# Design review: a nanobody against a bacterial CMP/dCMP-type deaminase domain-containing protein

Target sequence: MSLAEDERFMRRAIALSRQAGLIDCTGGPFGCVITRNGEIIAEGFNQVLTERDPTWHAEIAAIRQACQHLQTVDLSGCTLYTSAEPCPMCAAAVYWAKLERLVFATRCSDTAAYAEFDDSTIYAEIQKPARDRTIPHQELLRSEAQIVWQDYQQQRDRTPN

Starting nanobody, numbered sequentially along the chain: EVQVVESGGGLVQPGGSLRLSCAASGFTSPSSIAAIGWYRQAPGNQHERVAIINIRGNAKYPDSVKGRFTISRDNAKNTGYLQMNSLKSEDTAVYYCATYEFGPSGSVREYWGQGTQVTVSS

In silico complex, binder last:
Amino acid sequence: MSLAEDERFMRRAIALSRQAGLIDCTGGPFGCVITRNGEIIAEGFNQVLTERDPTWHAEIAAIRQACQHLQTVDLSGCTLYTSAEPCPMCAAAVYWAKLERLVFATRCSDTAAYAEFDDSTIYAEIQKPARDRTIPHQELLRSEAQIVWQDYQQQRDRTPN
Amino acid sequence: EVQVVESGGGLVQPGGSLRLSCAASGFTSPSSIAAIGWYRQAPGNQHERVAIINIRGNAKYPDSVKGRFTISRDNAKNTGYLQMNSLKSEDTAVYYCATYEFGPSGSVREYWGQGTQVTVSS
């Protein structure tokens, strides 16, 4: 992928970010495109406000669209371009989707002056032992849930995915 | 601590007007509020968004209030306004203001007021 092609795709992601945050009021100014073989196969933008879904980030929307377009859960060979450094949720989603490369424009530090909170601190939270996290964690009905996994294992042995 | 306080509700006759205010405090920067929305809820109904305005002043309305309601904001004061004209009995509801801010990577925080009653009755 040439630098000129990377810049073209990032300009599209930035244009989507402007549309979402400054023109259409769908969410914050975040835009994303996914490419395969030098072509845009999916576009996403923040739709948190219109969808009333705190997880509807530009990257999540683009991943969902790309998977529907390609009829797969595996985006190997695809590149994701996003206008802003991903939050921990979207960064993990890139790995779940097996995207080949992530390209971003703004850093979290570039926009921190405009926010009362920094969602990059979530990285530190999820690395802590569960007991030390600010959201309380509790284990409950472990043995009953394990039975579902035992049954799943038996079904999987008969009909491998 | 972030606080959102609505004011301006009351009793009005059909065809009348009211202006609601939404004062936000506790933010460290006037530019922290990415959007201000007005919502309403009548008993037995779900929340309906009746207006939203972004930091640049671009606004959206559902068809039920378009042409009658106008949202505006004063970014220097962190205050939003809803001008409601040509009020109908169907507009009777508790009106809530919500403010939104986005983190550097797209996380959202929303802050709600306690609501202000608008009653349209002859």
């Amino acid at each position: 992928m040439s630098l000129a092609e990377d810049e073209r795709f990032m300009r599209r992601a930035i244009a989507l970010s402007r549309q979402a945050g400054l023109i259409d009021c769908t969410g914050g100014p975040f835009g994303c495109v996914i490419t395969r073989n030098g072509e845009i196969i999916a576009e996403g933008f923040n739709q948190v406000l219109t969808e009333r879904d705190p997880t509807w980030h530009a990257e999540i929307a683009a991943i969902r669209q790309a998977c529907q377009h390609l009829q797969t859960v595996d985006l190997s060979g695809c590149t994701l371009y996003t206008s802003a450094e991903p939050c921990p949720m979207c960064a993990a989603a890139v790995y779940w989707a097996k995207l080949e490369r992530l390209v971003f424009a703004t850093r979290c530090s570039d926009t921190a002056a405009y926010a009362e909170f920094d969602d990059s601190t979530i990285y530190a939270e999820i690395q802590k032992p569960a007991r030390d996290r600010t959201i309380p964690h509790q284990e409950l009905l472990r043995s009953e849930a394990q039975i579902v996994w035992q049954d799943y294992q038996q079904q999987r042995d008969r009909t491998p995915n | 601590e972030v606080q959102v306080v609505e004011s301006g509700g009351g009793l009005v006759q059909p065809g009348g007007s009211l202006r609601l205010s939404c004062a936000a405090s506790g933010f460290t920067s006037p530019s922290s509020i990415a959007a201000i929305g007005w919502y309403r809820q009548a008993p037995g109904n779900q929340h309906e968004r009746v207006a939203i305005i972004n930091i640049r002043g671009n606004a959206k309305y559902p068809d039920s209030v378009k042409g009658r309601f106008t949202i505006s904001r004063d970014n220097a004061k962190n205050t939003g306004y809803l001008q409601m004209n040509s009020l109908k009995s169907e507009d009777t509801a508790v009106y809530y203001c919500a403010t939104y801010e986005f983190g550097p990577s797209g996380s959202v925080r929303e802050y709600w007021g306690q609501g202000t009653q608008v009653t349209v009755s002859s």

All binding outcomes here were judged from the interfaces of predicted structures, so both structures and outcomes were computed, not measured.

## 1. N58R and S107Y

In our computational screen, N58R with S107Y was predicted to weaken binding greatly. In the starting design, CDR2 residue N58 hydrogen-bonded to the backbone of target L22, while S107 in CDR3 lay against target F117 and hydrogen-bonded to target D119. The mutant could not be placed reliably on the target, leaving no contacts to explain the loss. The starting design remained the baseline.

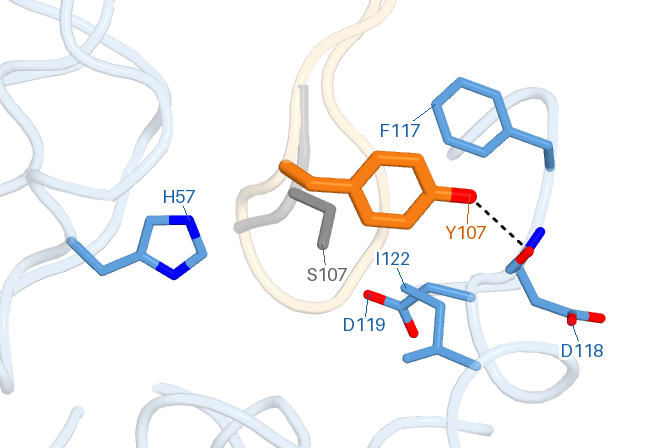
S107Y near target H57, F117 and D119, with the old side chain gray, the new one orange and target residues blue. The close-ups each come from a single predicted structure, whose polar contacts are dashed; a bond that most other predictions lack is treated as absent in the text.

## 2. N54S and P104A

Compared with the baseline, the mutant carrying N54S and P104A showed a gain in predicted affinity. In CDR2, S54 kept the hydrogen bond to the backbone of target L22 but not that to G21. In CDR3, P104 had rested on target C108, whereas A104 sat against target T111 and A112 and hydrogen-bonded through its backbone to target T111, F117 and D119.

Unlike proline, alanine has a backbone NH to donate, which may have helped the loop settle, although neither swap was tested alone. Both were carried forward.

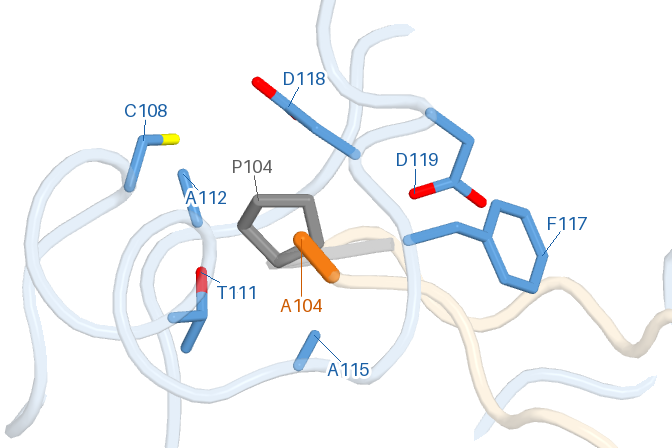
P104A among target C108, T111, A112, F117 and D119.

## 3. S32H and K60E

With S32H and K60E, the nanobody ended up binding worse in the model. In CDR1, H32 leaned on target E116, which serine had only grazed. In CDR2, K60 had formed a salt bridge with target D24, and E60 instead put two negative charges together. That reversal seemed the likelier cause, and the baseline was kept.

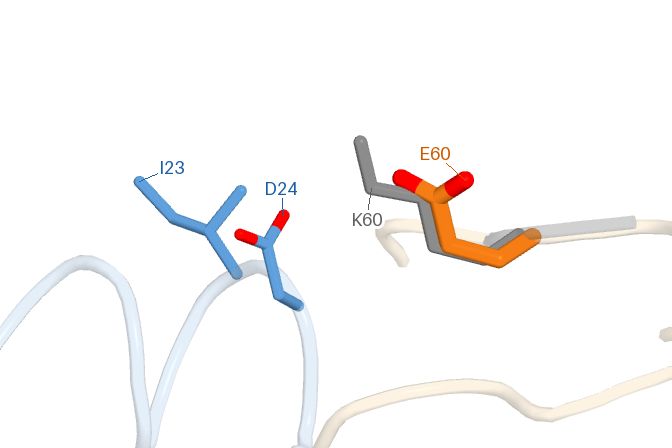
K60E beside target I23 and D24.

## 4. Y100A and E101K

The CDR3 swaps Y100A and E101K were predicted to strengthen binding. Both positions kept their partners: target L49 for A100, and target E116 and F117 for K101. Elsewhere, the backbone of binder A34 gained a hydrogen bond to target E116, and framework residues Y39 and R49 came to rest on target R52 and T50, respectively.

Lysine plausibly suited its acidic neighbor better than glutamate, and the smaller alanine may have let the framework approach. The credit could not be divided, and both swaps entered the baseline.

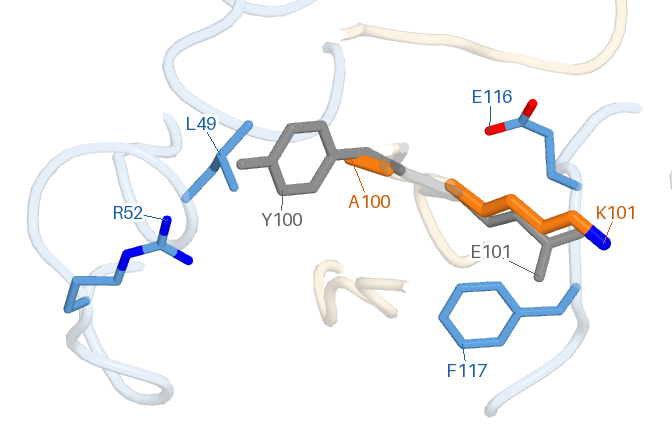
Y100A and E101K with target L49, R52, E116 and F117.

## 5. S32G and A104E

Against the new baseline, the mutant with S32G and A104E showed a large loss of predicted affinity. G32 gave up a marginal contact with target E116. E104 kept most of alanine's contacts and added a hydrogen bond to target S120, but lost the backbone bond to target T111 and approached the target's acidic D118 and D119. Binder A34 also lost its bond to target E116.

The longer side chain may have unseated the loop, with repulsion adding to the cost. Neither swap was kept.

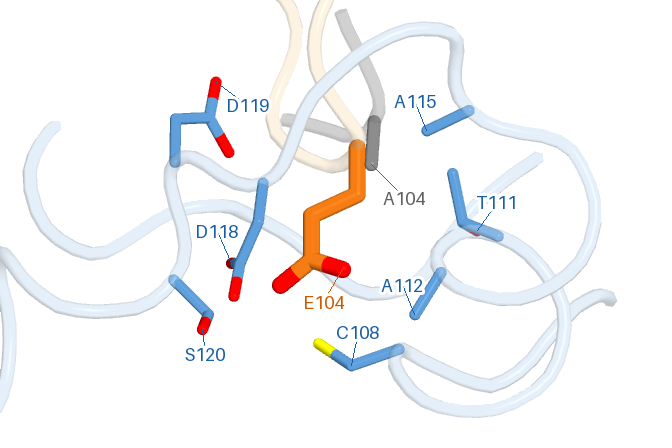
A104E near target T111, D118, D119 and S120.

## 6. F102M and R109K

As for F102M and R109K, the modelled nanobody ended up binding much worse. In CDR3, the F102 ring had covered target G27, G28, P29 and L49. Methionine kept the backbone bonds to target E116 but covered only the two glycines, and binder A34 lost its bond to that glutamate. K109 met target F117 as arginine had.

Glycines expose flat backbone that suits an aromatic ring, so losing phenylalanine was the more plausible cause. The baseline stood.

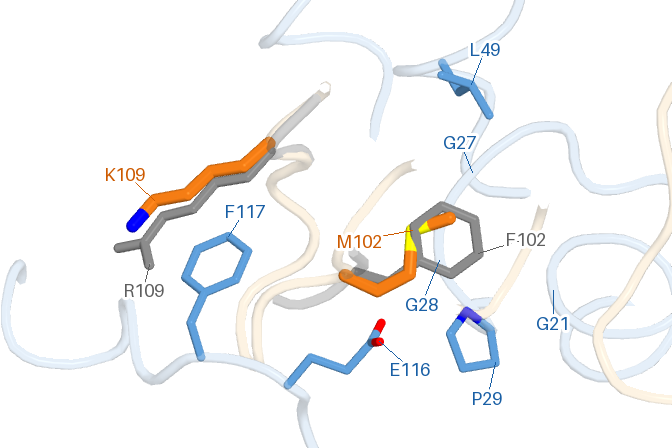
F102M and R109K with target G27, G28, P29, L49 and F117.

## 7. S32G

In the screen, S32G alone was predicted to leave binding essentially unchanged. Serine and glycine both only brushed target E116. The swap was not adopted, but it pointed to A104E as the main source of the loss in mutant 5.

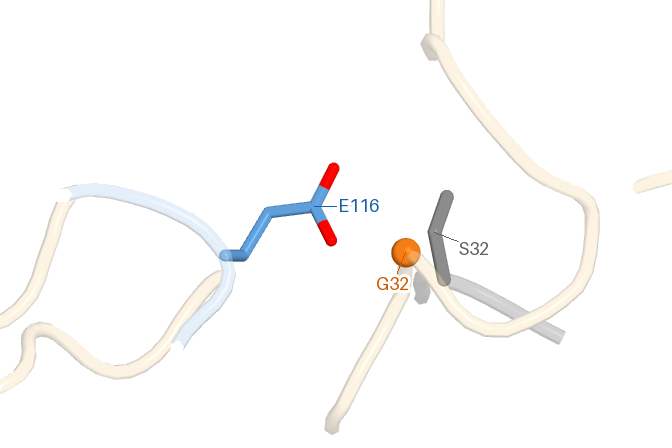
S32G near target E116.

## 8. A59T

Relative to the baseline, the A59T mutant showed a loss of computed affinity and was set aside. Neither side chain at this CDR2 position made a lasting contact with the target. Binder R49 slipped off target T50, but the contacts offered no clear explanation.

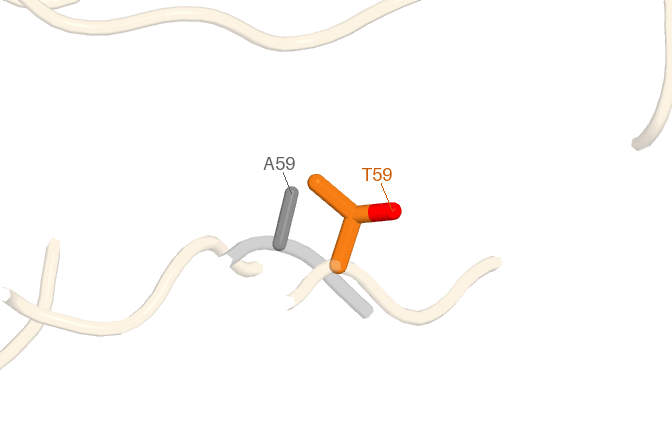
A59T, with no target residue close enough to draw.

## 9. A35T and S105N

With A35T and S105N, the nanobody was expected to bind worse. In CDR1, A35 had fitted against target C25, whereas threonine only skimmed target C25 and L49. In CDR3, N105 kept serine's hold on target D119, reached target C87 and added hydrogen bonds to target H57 and D119. The framework lost its packing against target R52 and T50.

Either larger side chain could have disturbed a close fit despite the added bonds. Neither was retained.

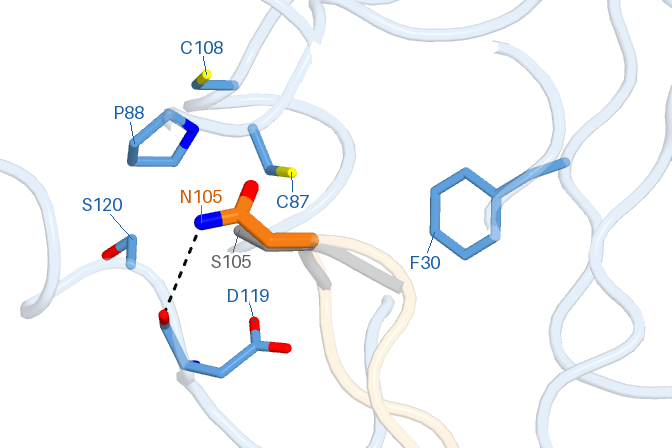
S105N among target F30, C87, D119 and S120.

## 10. I53E

I53E was predicted to weaken binding sharply and was discarded. In CDR2, I53 had made only glancing contact with target C25, and glutamate found no stable partner. Binder A34, N58 and V108 lost contacts with target E116, I23 and L49, respectively. Losses across all three CDRs suggested that the hydrophobic isoleucine supported the nanobody's own shape.

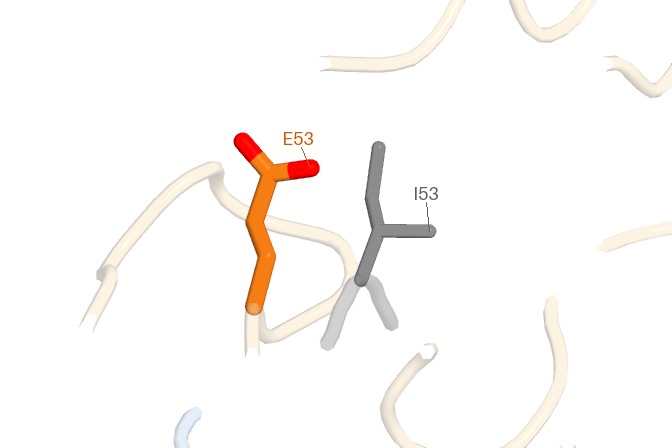
I53E, with no target residue within drawing range.

## 11. K60A

Compared with the baseline, the K60A mutant lost predicted affinity. Alanine removed both the salt bridge and the packing with target D24 and supplied nothing in their place. This single swap supported the reading of mutant 3, since removing lysine was costly even without adding repulsion. K60 stayed.

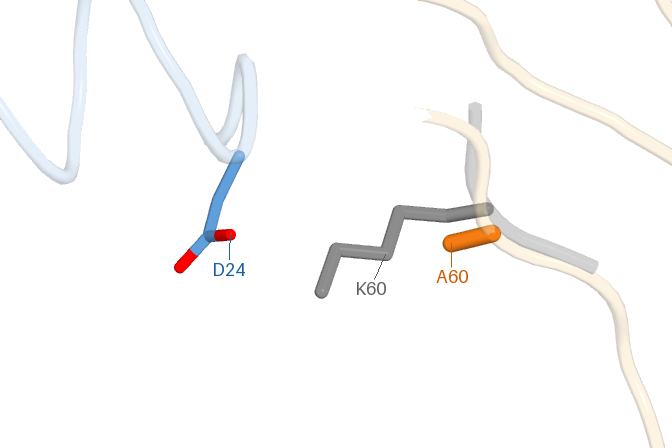
K60A beside target D24.

## 12. S54M and R56K

As for S54M and R56K, the nanobody ended up binding far worse in the prediction. M54 spread over target I23, D24 and C25 but lacked serine's hydrogen bond to the backbone of target L22. Binder R56 had also rested on that leucine, while K56 made no persistent contact. Binder A34 and V108 let go of target E116 and L49.

Losing both holds on target L22 may have shifted CDR2 and its neighbors. The baseline was unchanged.

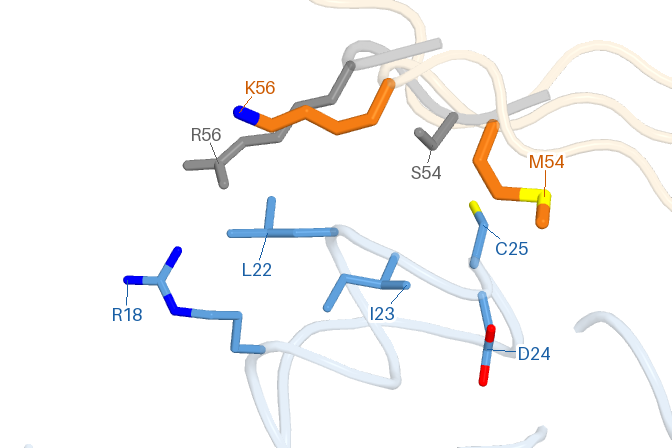
S54M and R56K with target R18, L22, I23, D24 and C25.

## 13. S32R and I53N

Our screen predicted much weaker binding for S32R with I53N. Like serine, R32 scarcely reached target E116. N53 lost isoleucine's faint contact with target C25, and its neighbors suffered: binder I52 left that cysteine, and binder S54 lost its bond to target L22. As with I53E, a polar replacement probably unsettled CDR2, though a contribution from R32 could not be excluded. Both were dropped.

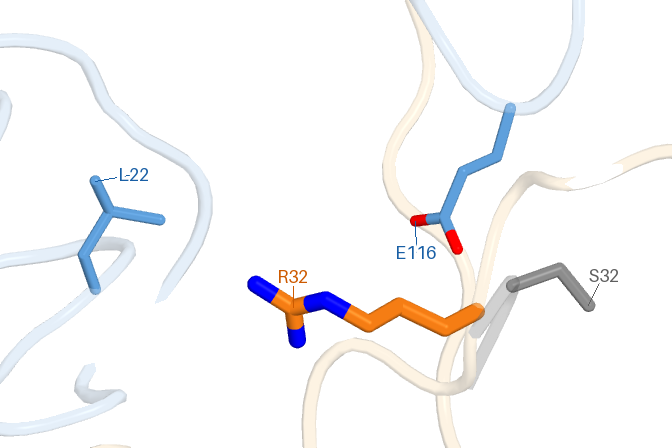
S32R near target L22 and E116.

## 14. G103K and V108M

Set against the baseline, the mutant carrying G103K and V108M showed a steep fall in predicted affinity. In CDR3, G103 had lightly touched target F30, A115, F117 and D119, and V108 had nestled against target V48 and L49. No dependable binding arrangement emerged for the mutant, so crowding by the longer side chains remained only a guess. Neither swap advanced.

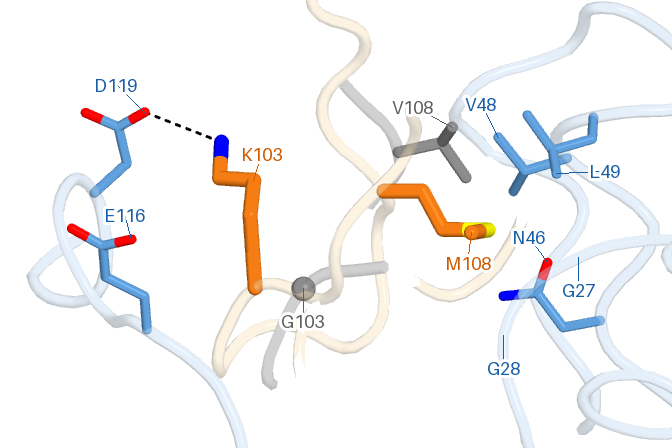
G103K and V108M with target N46, V48, L49, E116 and D119.

## 15. S54N and A104G

With S54N and A104G, the modelled nanobody bound worse. N54, the original residue, hydrogen-bonded to target L22 just as serine had. G104 kept backbone bonds to target T111 and D119 but lost the one to F117, along with the packing against target T111 and A112. Binder R49 gained bonds to target D24 and C25, while binder A34 and Y39 lost theirs to target E116 and R52.

The pattern suggested that alanine's methyl group helped seat CDR3, though the pairing left this unproven. The baseline held.

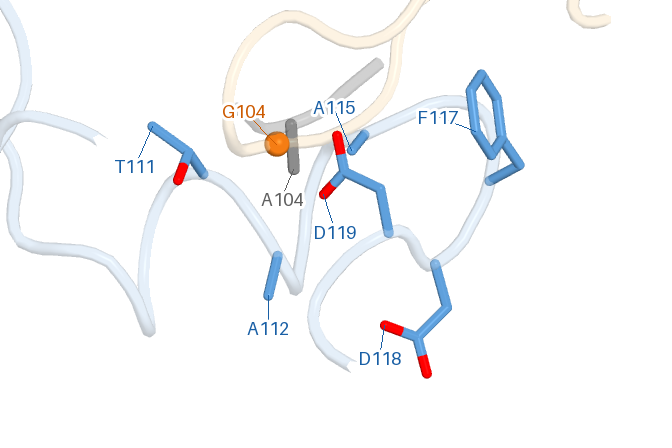
A104G among target T111, A112, F117 and D119.

## 16. R56L

R56L was predicted to strengthen binding. In CDR2, R56 had lain on target L22 with its positive charge close to target R18. Leucine kept the hydrophobic contact and presumably relieved the repulsion. The gain came even though binder Y39 and R49 stopped packing against target R52 and T50, suggesting that this packing was dispensable. The swap joined the baseline.

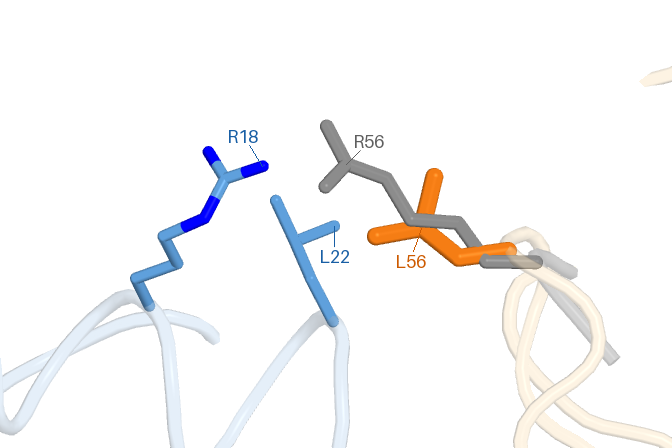
R56L beside target R18 and L22.

## 17. A100R and A104K

Compared with that baseline, the mutant with A100R and A104K showed a large loss of computed affinity. R100 still touched target L49 but brought positive charge near target R52. K104 gained a salt bridge to target D118 and a hydrogen bond to S120, yet lost alanine's contact with target A112 and backbone bond to T111. Binder A34 and Y39 also lost their bonds to target E116 and R52.

Repulsion at binder position 100 and bulk at 104 were both plausible causes. Neither swap was kept.

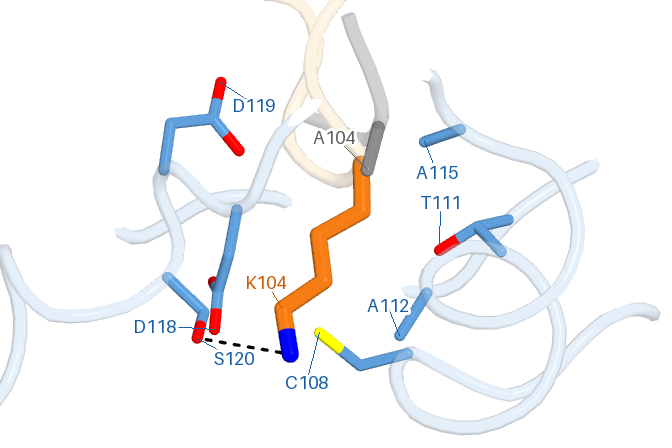
A104K near target T111, A112, D118 and S120.

## The best design and what the target wanted

The best design was mutant 16, which carried N54S, R56L, Y100A, E101K and P104A. It had a confidently modelled interface and was predicted to bind far better than the starting nanobody.

Final sequence: EVQVVESGGGLVQPGGSLRLSCAASGFTSPSSIAAIGWYRQAPGNQHERVAIISILGNAKYPDSVKGRFTISRDNAKNTGYLQMNSLKSEDTAVYYCATAKFGASGSVREYWGQGTQVTVSS

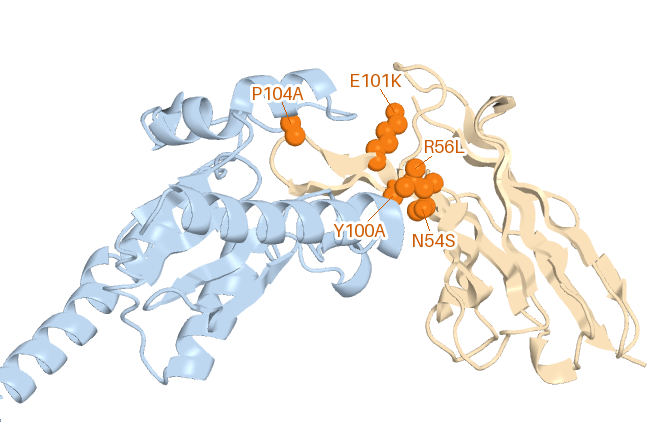
The final complex, with the target pale blue, the binder pale orange and side chains that differ from the start as orange spheres.

The predictions favored a CDR3 whose backbone hydrogen-bonded to target T111, E116, F117 and D119, with aromatic F102 covering target G27 through P29. Small residues occupied binder positions 103 to 107, and mutants with glycine or a long side chain of either charge at 104 fared worse than those with alanine. The preferred loop also placed A100 and V108 on target L49 and positive K101 beside target E116. Because CDR3 swaps always came paired with another swap, these individual preferences remained inferences.

In CDR2, single swaps favored leucine at 56 against target L22, lysine at 60 opposite target D24, and keeping I53 and A59 despite their minimal target contact. Paired swaps suggested a small hydrogen-bonding residue at 54. In CDR1, position 32 tolerated glycine, while the A34 backbone bond to target E116 often vanished in poorer mutants.

Overall, the predictions argued against a polar residue at binder position 53, added bulk at the CDR3 tip, and like charges facing target R18, D24, R52 or E116.